Fitting a minibinder to an integron-associated effector binding protein

This site poses a problem of mixed chemistry. Aromatic and methionine side chains that favor burial lie among glutamates and arginines that favor water or an opposite charge. A binder has to cover the greasy parts without stranding the polar ones.

The target is an integron-associated effector binding protein from Paenibacillus, possibly just one domain of it: MFVTRVERAQFSLLVVKVACSGEAVRQGWKELYQRLDPDSMQRLTAASYGYVLVPEWQWDSGVRDLWVGIKAWPEMTAPEGTAVIDIPERQYAKIRVHGDRRKMEEAYEELNRWFMQSELERDTSISSYSIEANALFPVNPFDIPAHVISYFQYDIYAPIKPN

The starting binder has 67 residues and two helices: MRRRRLTPEERRELARRKRARLRAMIRWARRMLEEAREEGDEELIIMIAPLLRQLIAVLEEAEAAER

The structures are computed, and every effect on binding comes from a calculated interface score rather than an experiment. Each round mutates one binder residue and compares the outcome with the best design so far.

Round 1. What does K18R do in helix 1?

Result: Predicted binding is sharply reduced. The lysine hydrogen-bonds to the backbone of target F115, S118 and L120 and lies against F115, M116 and E121. With arginine, the binder cannot be placed reliably. The charge is the same, so shape is the likely issue: a compact ammonium group may fit among backbone oxygens where a broad guanidinium cannot.

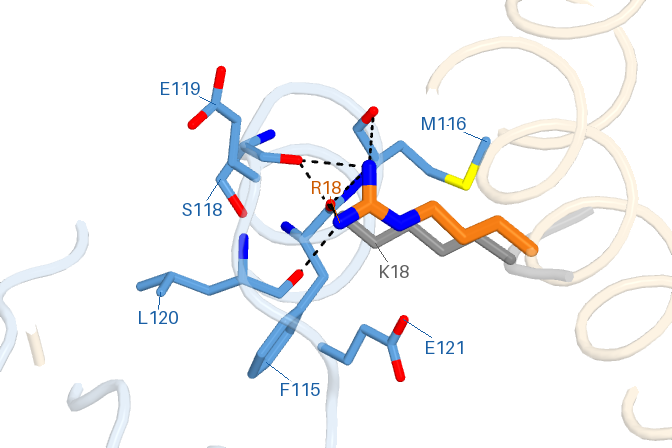
K18R near target F115, S118 and L120, with the old side chain gray, the new one orange and target residues blue. Each close-up shows one of several predicted models, with close polar atoms joined by dashes; the text goes by what most predictions agree on, which may be fewer bonds.

Round 2. How does A62L fare in helix 2?

Result: It is inferior by the score. Alanine only grazes target M116, and the leucine variant gives no trustworthy model of the complex. Crowding is possible, but there are no new contacts to confirm it.

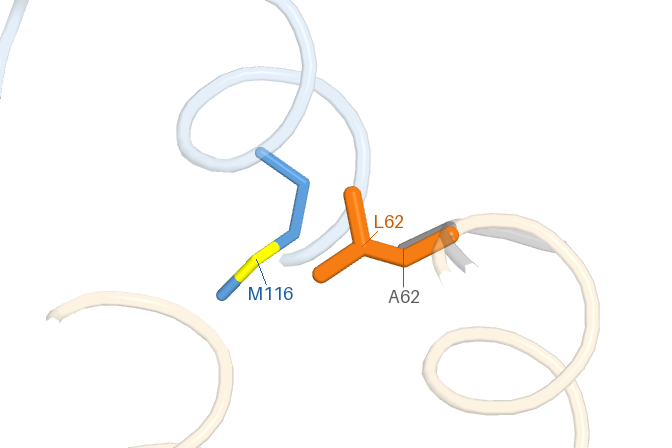
A62L beside target M116.

Round 3. Does M47V, also in helix 2, make a difference?

Result: Predicted binding is essentially unchanged. Methionine brushes target G22, while the shorter valine makes no consistent contact, so little seems to be at stake. Binder R31 gains a hydrogen bond to the backbone of target S61 without evident benefit. M47 stays.

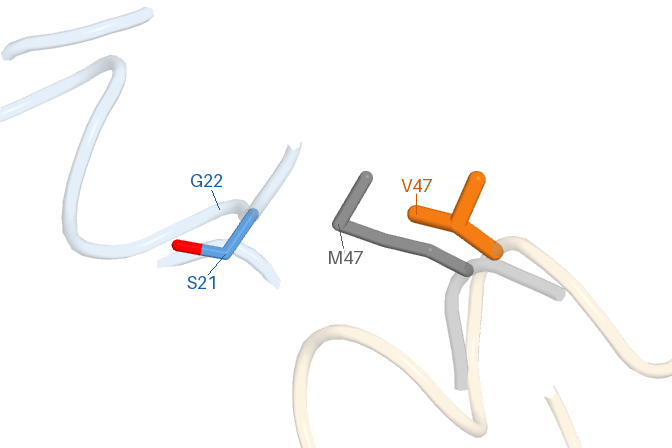
M47V near target S21 and G22.

Round 4. What about L22M in helix 1?

Result: The two designs score about level. Both side chains rest against target M116, suggesting that either hydrophobic shape will serve. Binder R3 loses its hydrogen bond to the backbone of target E119 at no clear cost. L22 stays.

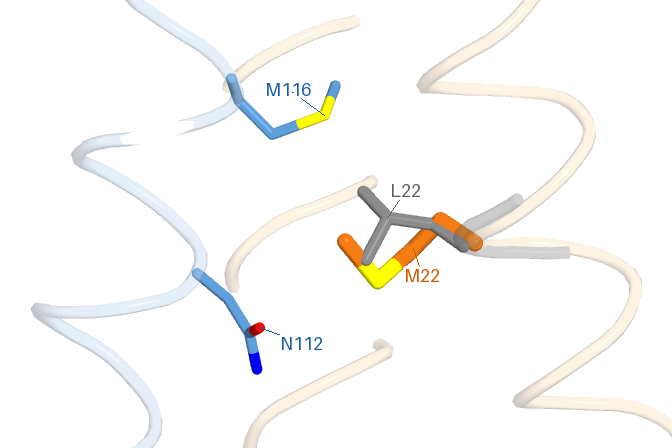
L22M near target N112 and M116.

Round 5. What follows from A24M in the same helix?

Result: Predicted binding hardly moves. Alanine skims target W59 and D60. Methionine makes fuller contact with D60, but a charged aspartate probably offers it little hydrophobic reward. The starting design remains the best so far.

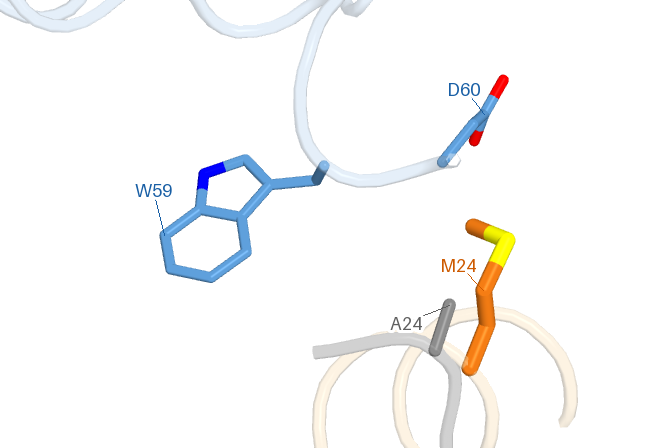
A24M beside target W59 and D60.

Round 6. How does P50V affect helix 2?

Result: Predicted binding is reduced. Proline sits against target E105, whereas the valine variant's placement is uncertain. Proline often disturbs a helix, but removing it is evidently not enough, and the contacts do not explain the decline.

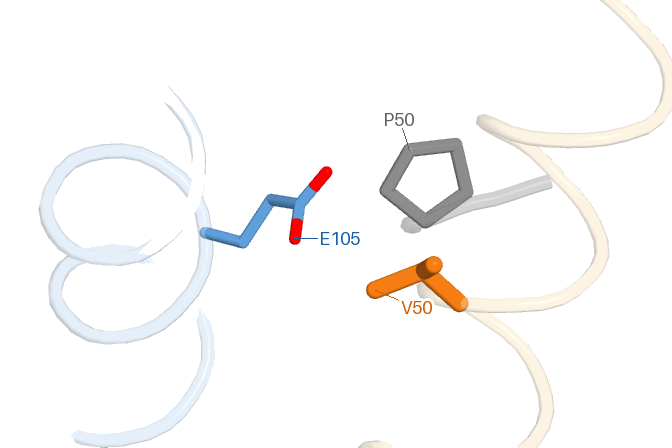
P50V beside target E105.

Round 7. What happens with L55W in helix 2?

Result: The mutant is far superior by the score. Leucine only just reaches target N112. Tryptophan instead meets target W59, whose contact with binder R21 disappears. Binder L51 also settles against target Y108, and binder W28 against target C20. The large ring plausibly fills space and buries aromatic surface, outweighing a new like-charge approach between binder R17 and target K161. L55W is carried forward.

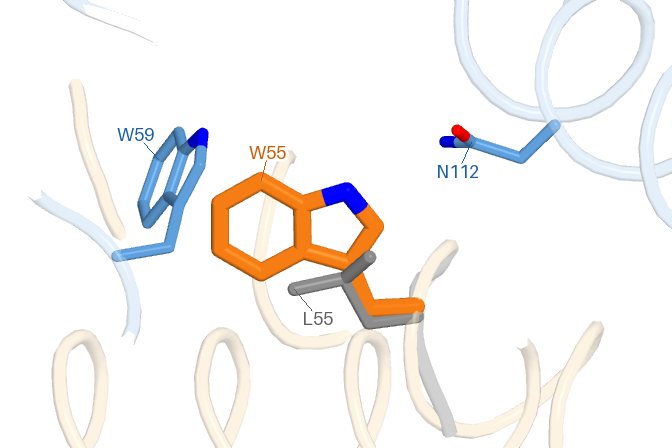
L55W with target W59 and N112.

Round 8. How does E43Y, early in helix 2, compare?

Result: It scores as inferior to the best design so far. Glutamate forms a salt bridge with target R26 and touches A146. Tyrosine keeps only the A146 contact, and binder I46 loses touch with target H147. New contacts elsewhere, including binder M47 with target M104, do not compensate. The missing charge pair is a likely cause.

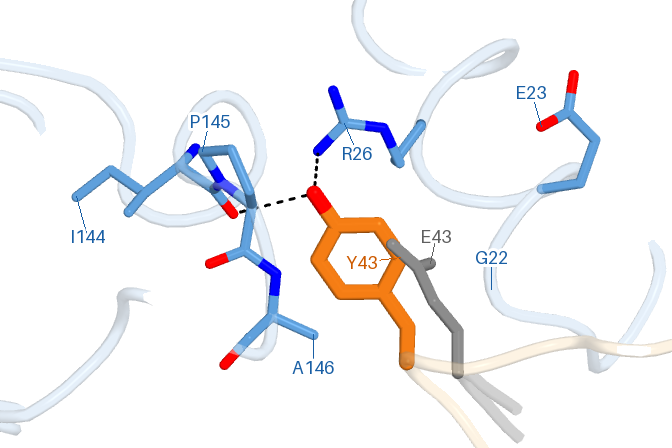
E43Y near target R26 and A146.

Round 9. What is the effect of I46A, one turn along?

Result: Predicted binding drops steeply. Isoleucine leans on target H147, while alanine has no lasting partner. The losses spread along helix 2: binder R53 gives up its salt bridge with target E105, and binder W55 and V58 part from target W59 and N112. The isoleucine's bulk may help seat the whole helix, so it is retained.

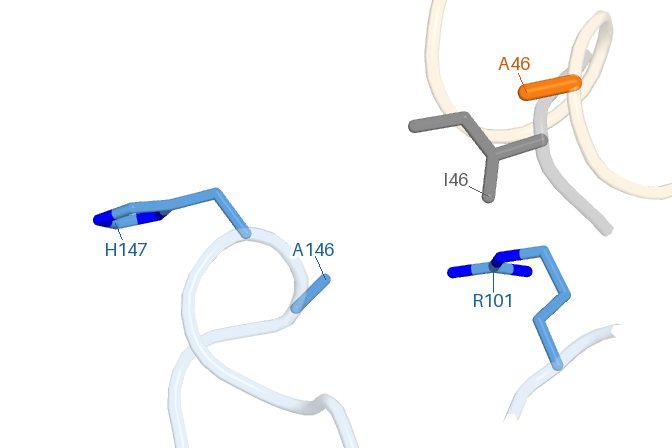
I46A near target R101, A146 and H147.

Round 10. What does Q54T bring to the middle of helix 2?

Result: Predicted binding is improved. Glutamine touches target Y108 and E109 and hydrogen-bonds to N112 and the E109 backbone. Threonine gives up those bonds in this model but fits against E105 as well as Y108 and E109. A like-charge approach between binder E61 and target E109 also disappears. A compact fit may matter more here than hydrogen bonds that water could supply. Q54T joins L55W.

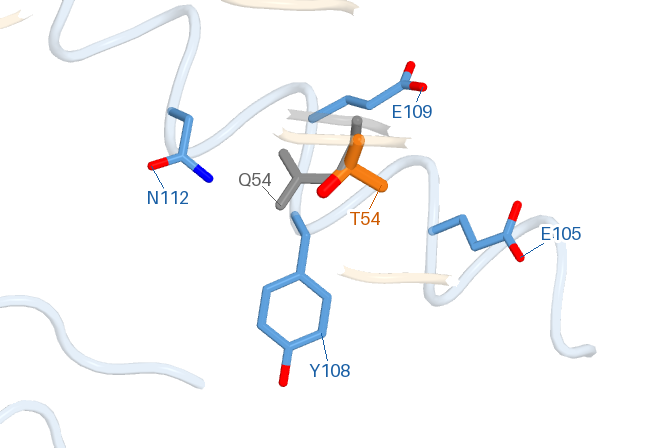
Q54T among target E105, Y108, E109 and N112.

Round 11. How does the design respond to W28S in helix 1?

Result: The score is much the same. Tryptophan covers target W59, G62 and V63 and hydrogen-bonds to the V63 backbone. Serine bonds to the backbone of W59 and G62 instead, while binder R21 gains a salt bridge with target D60 and binder M32 reaches target G62. These gains may offset the lost ring. W28 stays.

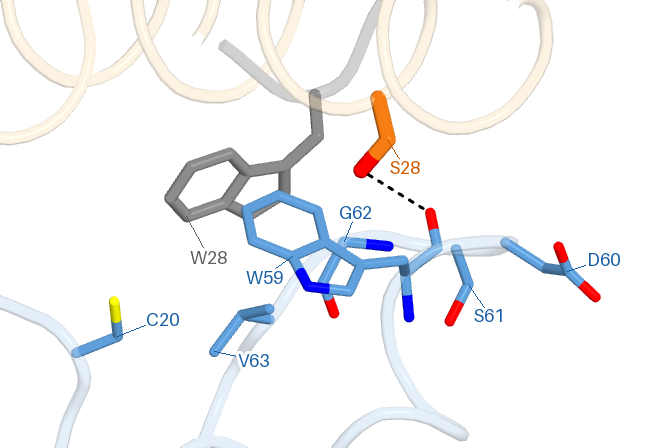
W28S beside target W59, G62 and V63.

Round 12. Where does M25V in helix 1 leave the design?

Result: Predicted binding is reduced. Methionine and valine both contact target W59. Binder W28 gains contact with target S61 but loses its hydrogen bond to the V63 backbone, and binder R21 pairs with target D60. These mixed changes offer no clear explanation, and the mutation is set aside.

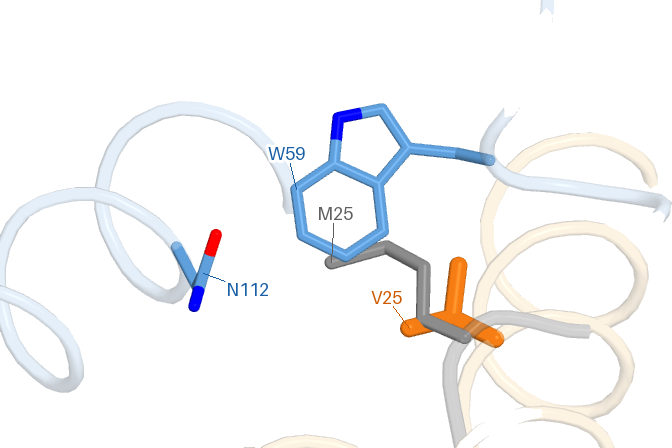
M25V near target W59 and N112.

Round 13. What does P50M do in helix 2?

Result: This design is superior by the score. Proline now touches target M104 and E105, and methionine extends that footprint to Y108. Binder I46 moves from target A146 to R101, and binder V58 reaches target R113. A long, flexible side chain may cover hydrophobic surface beyond the reach of proline or valine, although round 6 tested valine in a different background. P50M is added to L55W+Q54T.

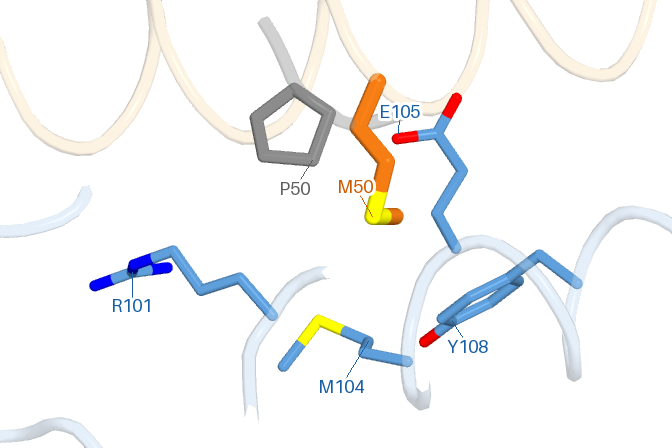
P50M with target M104, E105 and Y108.

Round 14. Does M32L in helix 1 matter?

Result: There is no appreciable change in predicted binding. Methionine lies at the fringe of target C20 and V63, and leucine makes no persistent contact. The position seems peripheral in this design, and M32 stays.

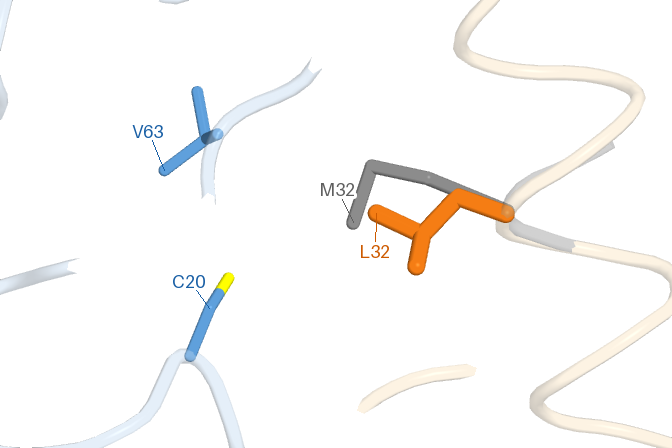
M32L near target C20 and V63.

Round 15. How does M25V fare with P50M present?

Result: Predicted binding is improved this time. Valine again keeps the contact with target W59. Binder M32 now reaches W59 too, and binder W28 trades target V63 for D60, hydrogen-bonding to its backbone. Binder R21 loses its salt bridge with target E56, and binder L22 leaves target M116.

Only P50M separates this background from that of round 12, so valine's value depends on context. It may let helix 1 settle differently, in a way that pays only when M50 is there. M25V is kept.

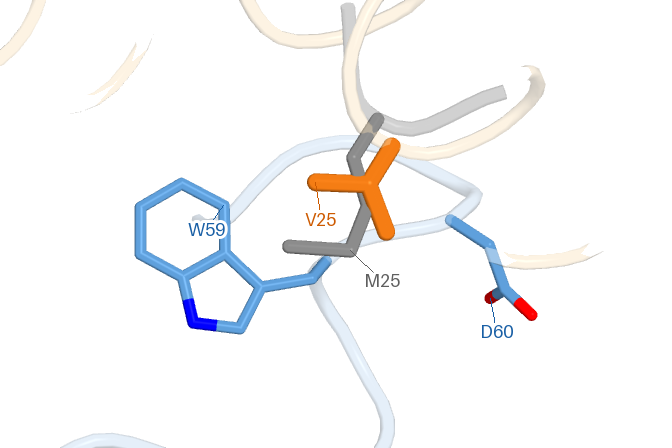
M25V near target W59 and D60.

Round 16. What comes of E43D in helix 2?

Result: Predicted binding is about the same. Aspartate preserves the salt bridge with target R26 and the contacts with G22 and A146. It adds a hydrogen bond to the A146 backbone, while binder M47 loses target M104. Read alongside E43Y, this suggests that charge matters more than length. E43 stays.

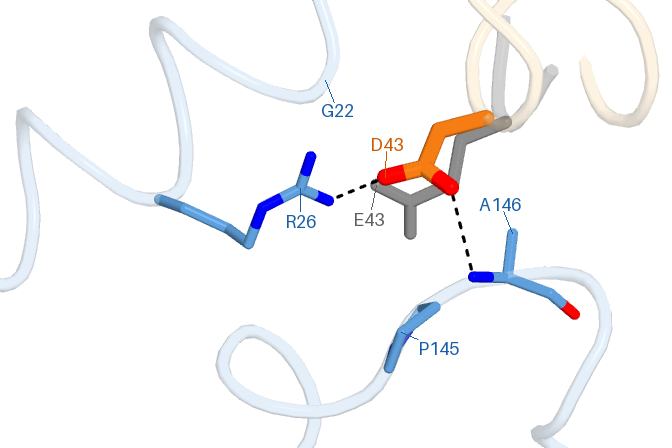
E43D with target G22, R26 and A146.

The best design overall is L55W+Q54T+P50M+M25V, far superior to the start by the score and with a confidently predicted interface: MRRRRLTPEERRELARRKRARLRAVIRWARRMLEEAREEGDEELIIMIAMLLRTWIAVLEEAEAAER

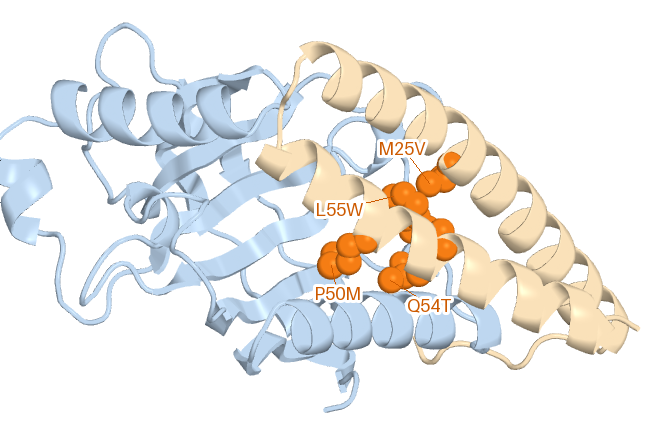
The final complex, with the target pale blue, the binder pale orange and the side chains that differ from the start as orange spheres.

So what does this target want? The predictions favor hydrophobic cover over its W59, M104 and Y108. That means a large aromatic at binder position 55, a long flexible side chain at 50 and a compact threonine at 54, with L51 touching both target aromatics. Valine at 25 is favored only in the design carrying M50, and isoleucine at 46 appears to support helix 2.

Around that center, the predictions favor lysine at binder position 18 for the target backbone at F115, S118 and L120, and an acid at 43 for target R26. Binder R11, R17, R21, R53 and E61 also form salt bridges in the final model, though none was mutated. Binder positions 22, 24, 28, 32 and 47 tolerate the substitutions tried. The changes to avoid, by these predictions, are arginine at 18, tyrosine at 43, alanine at 46, valine at 50 and leucine at 62.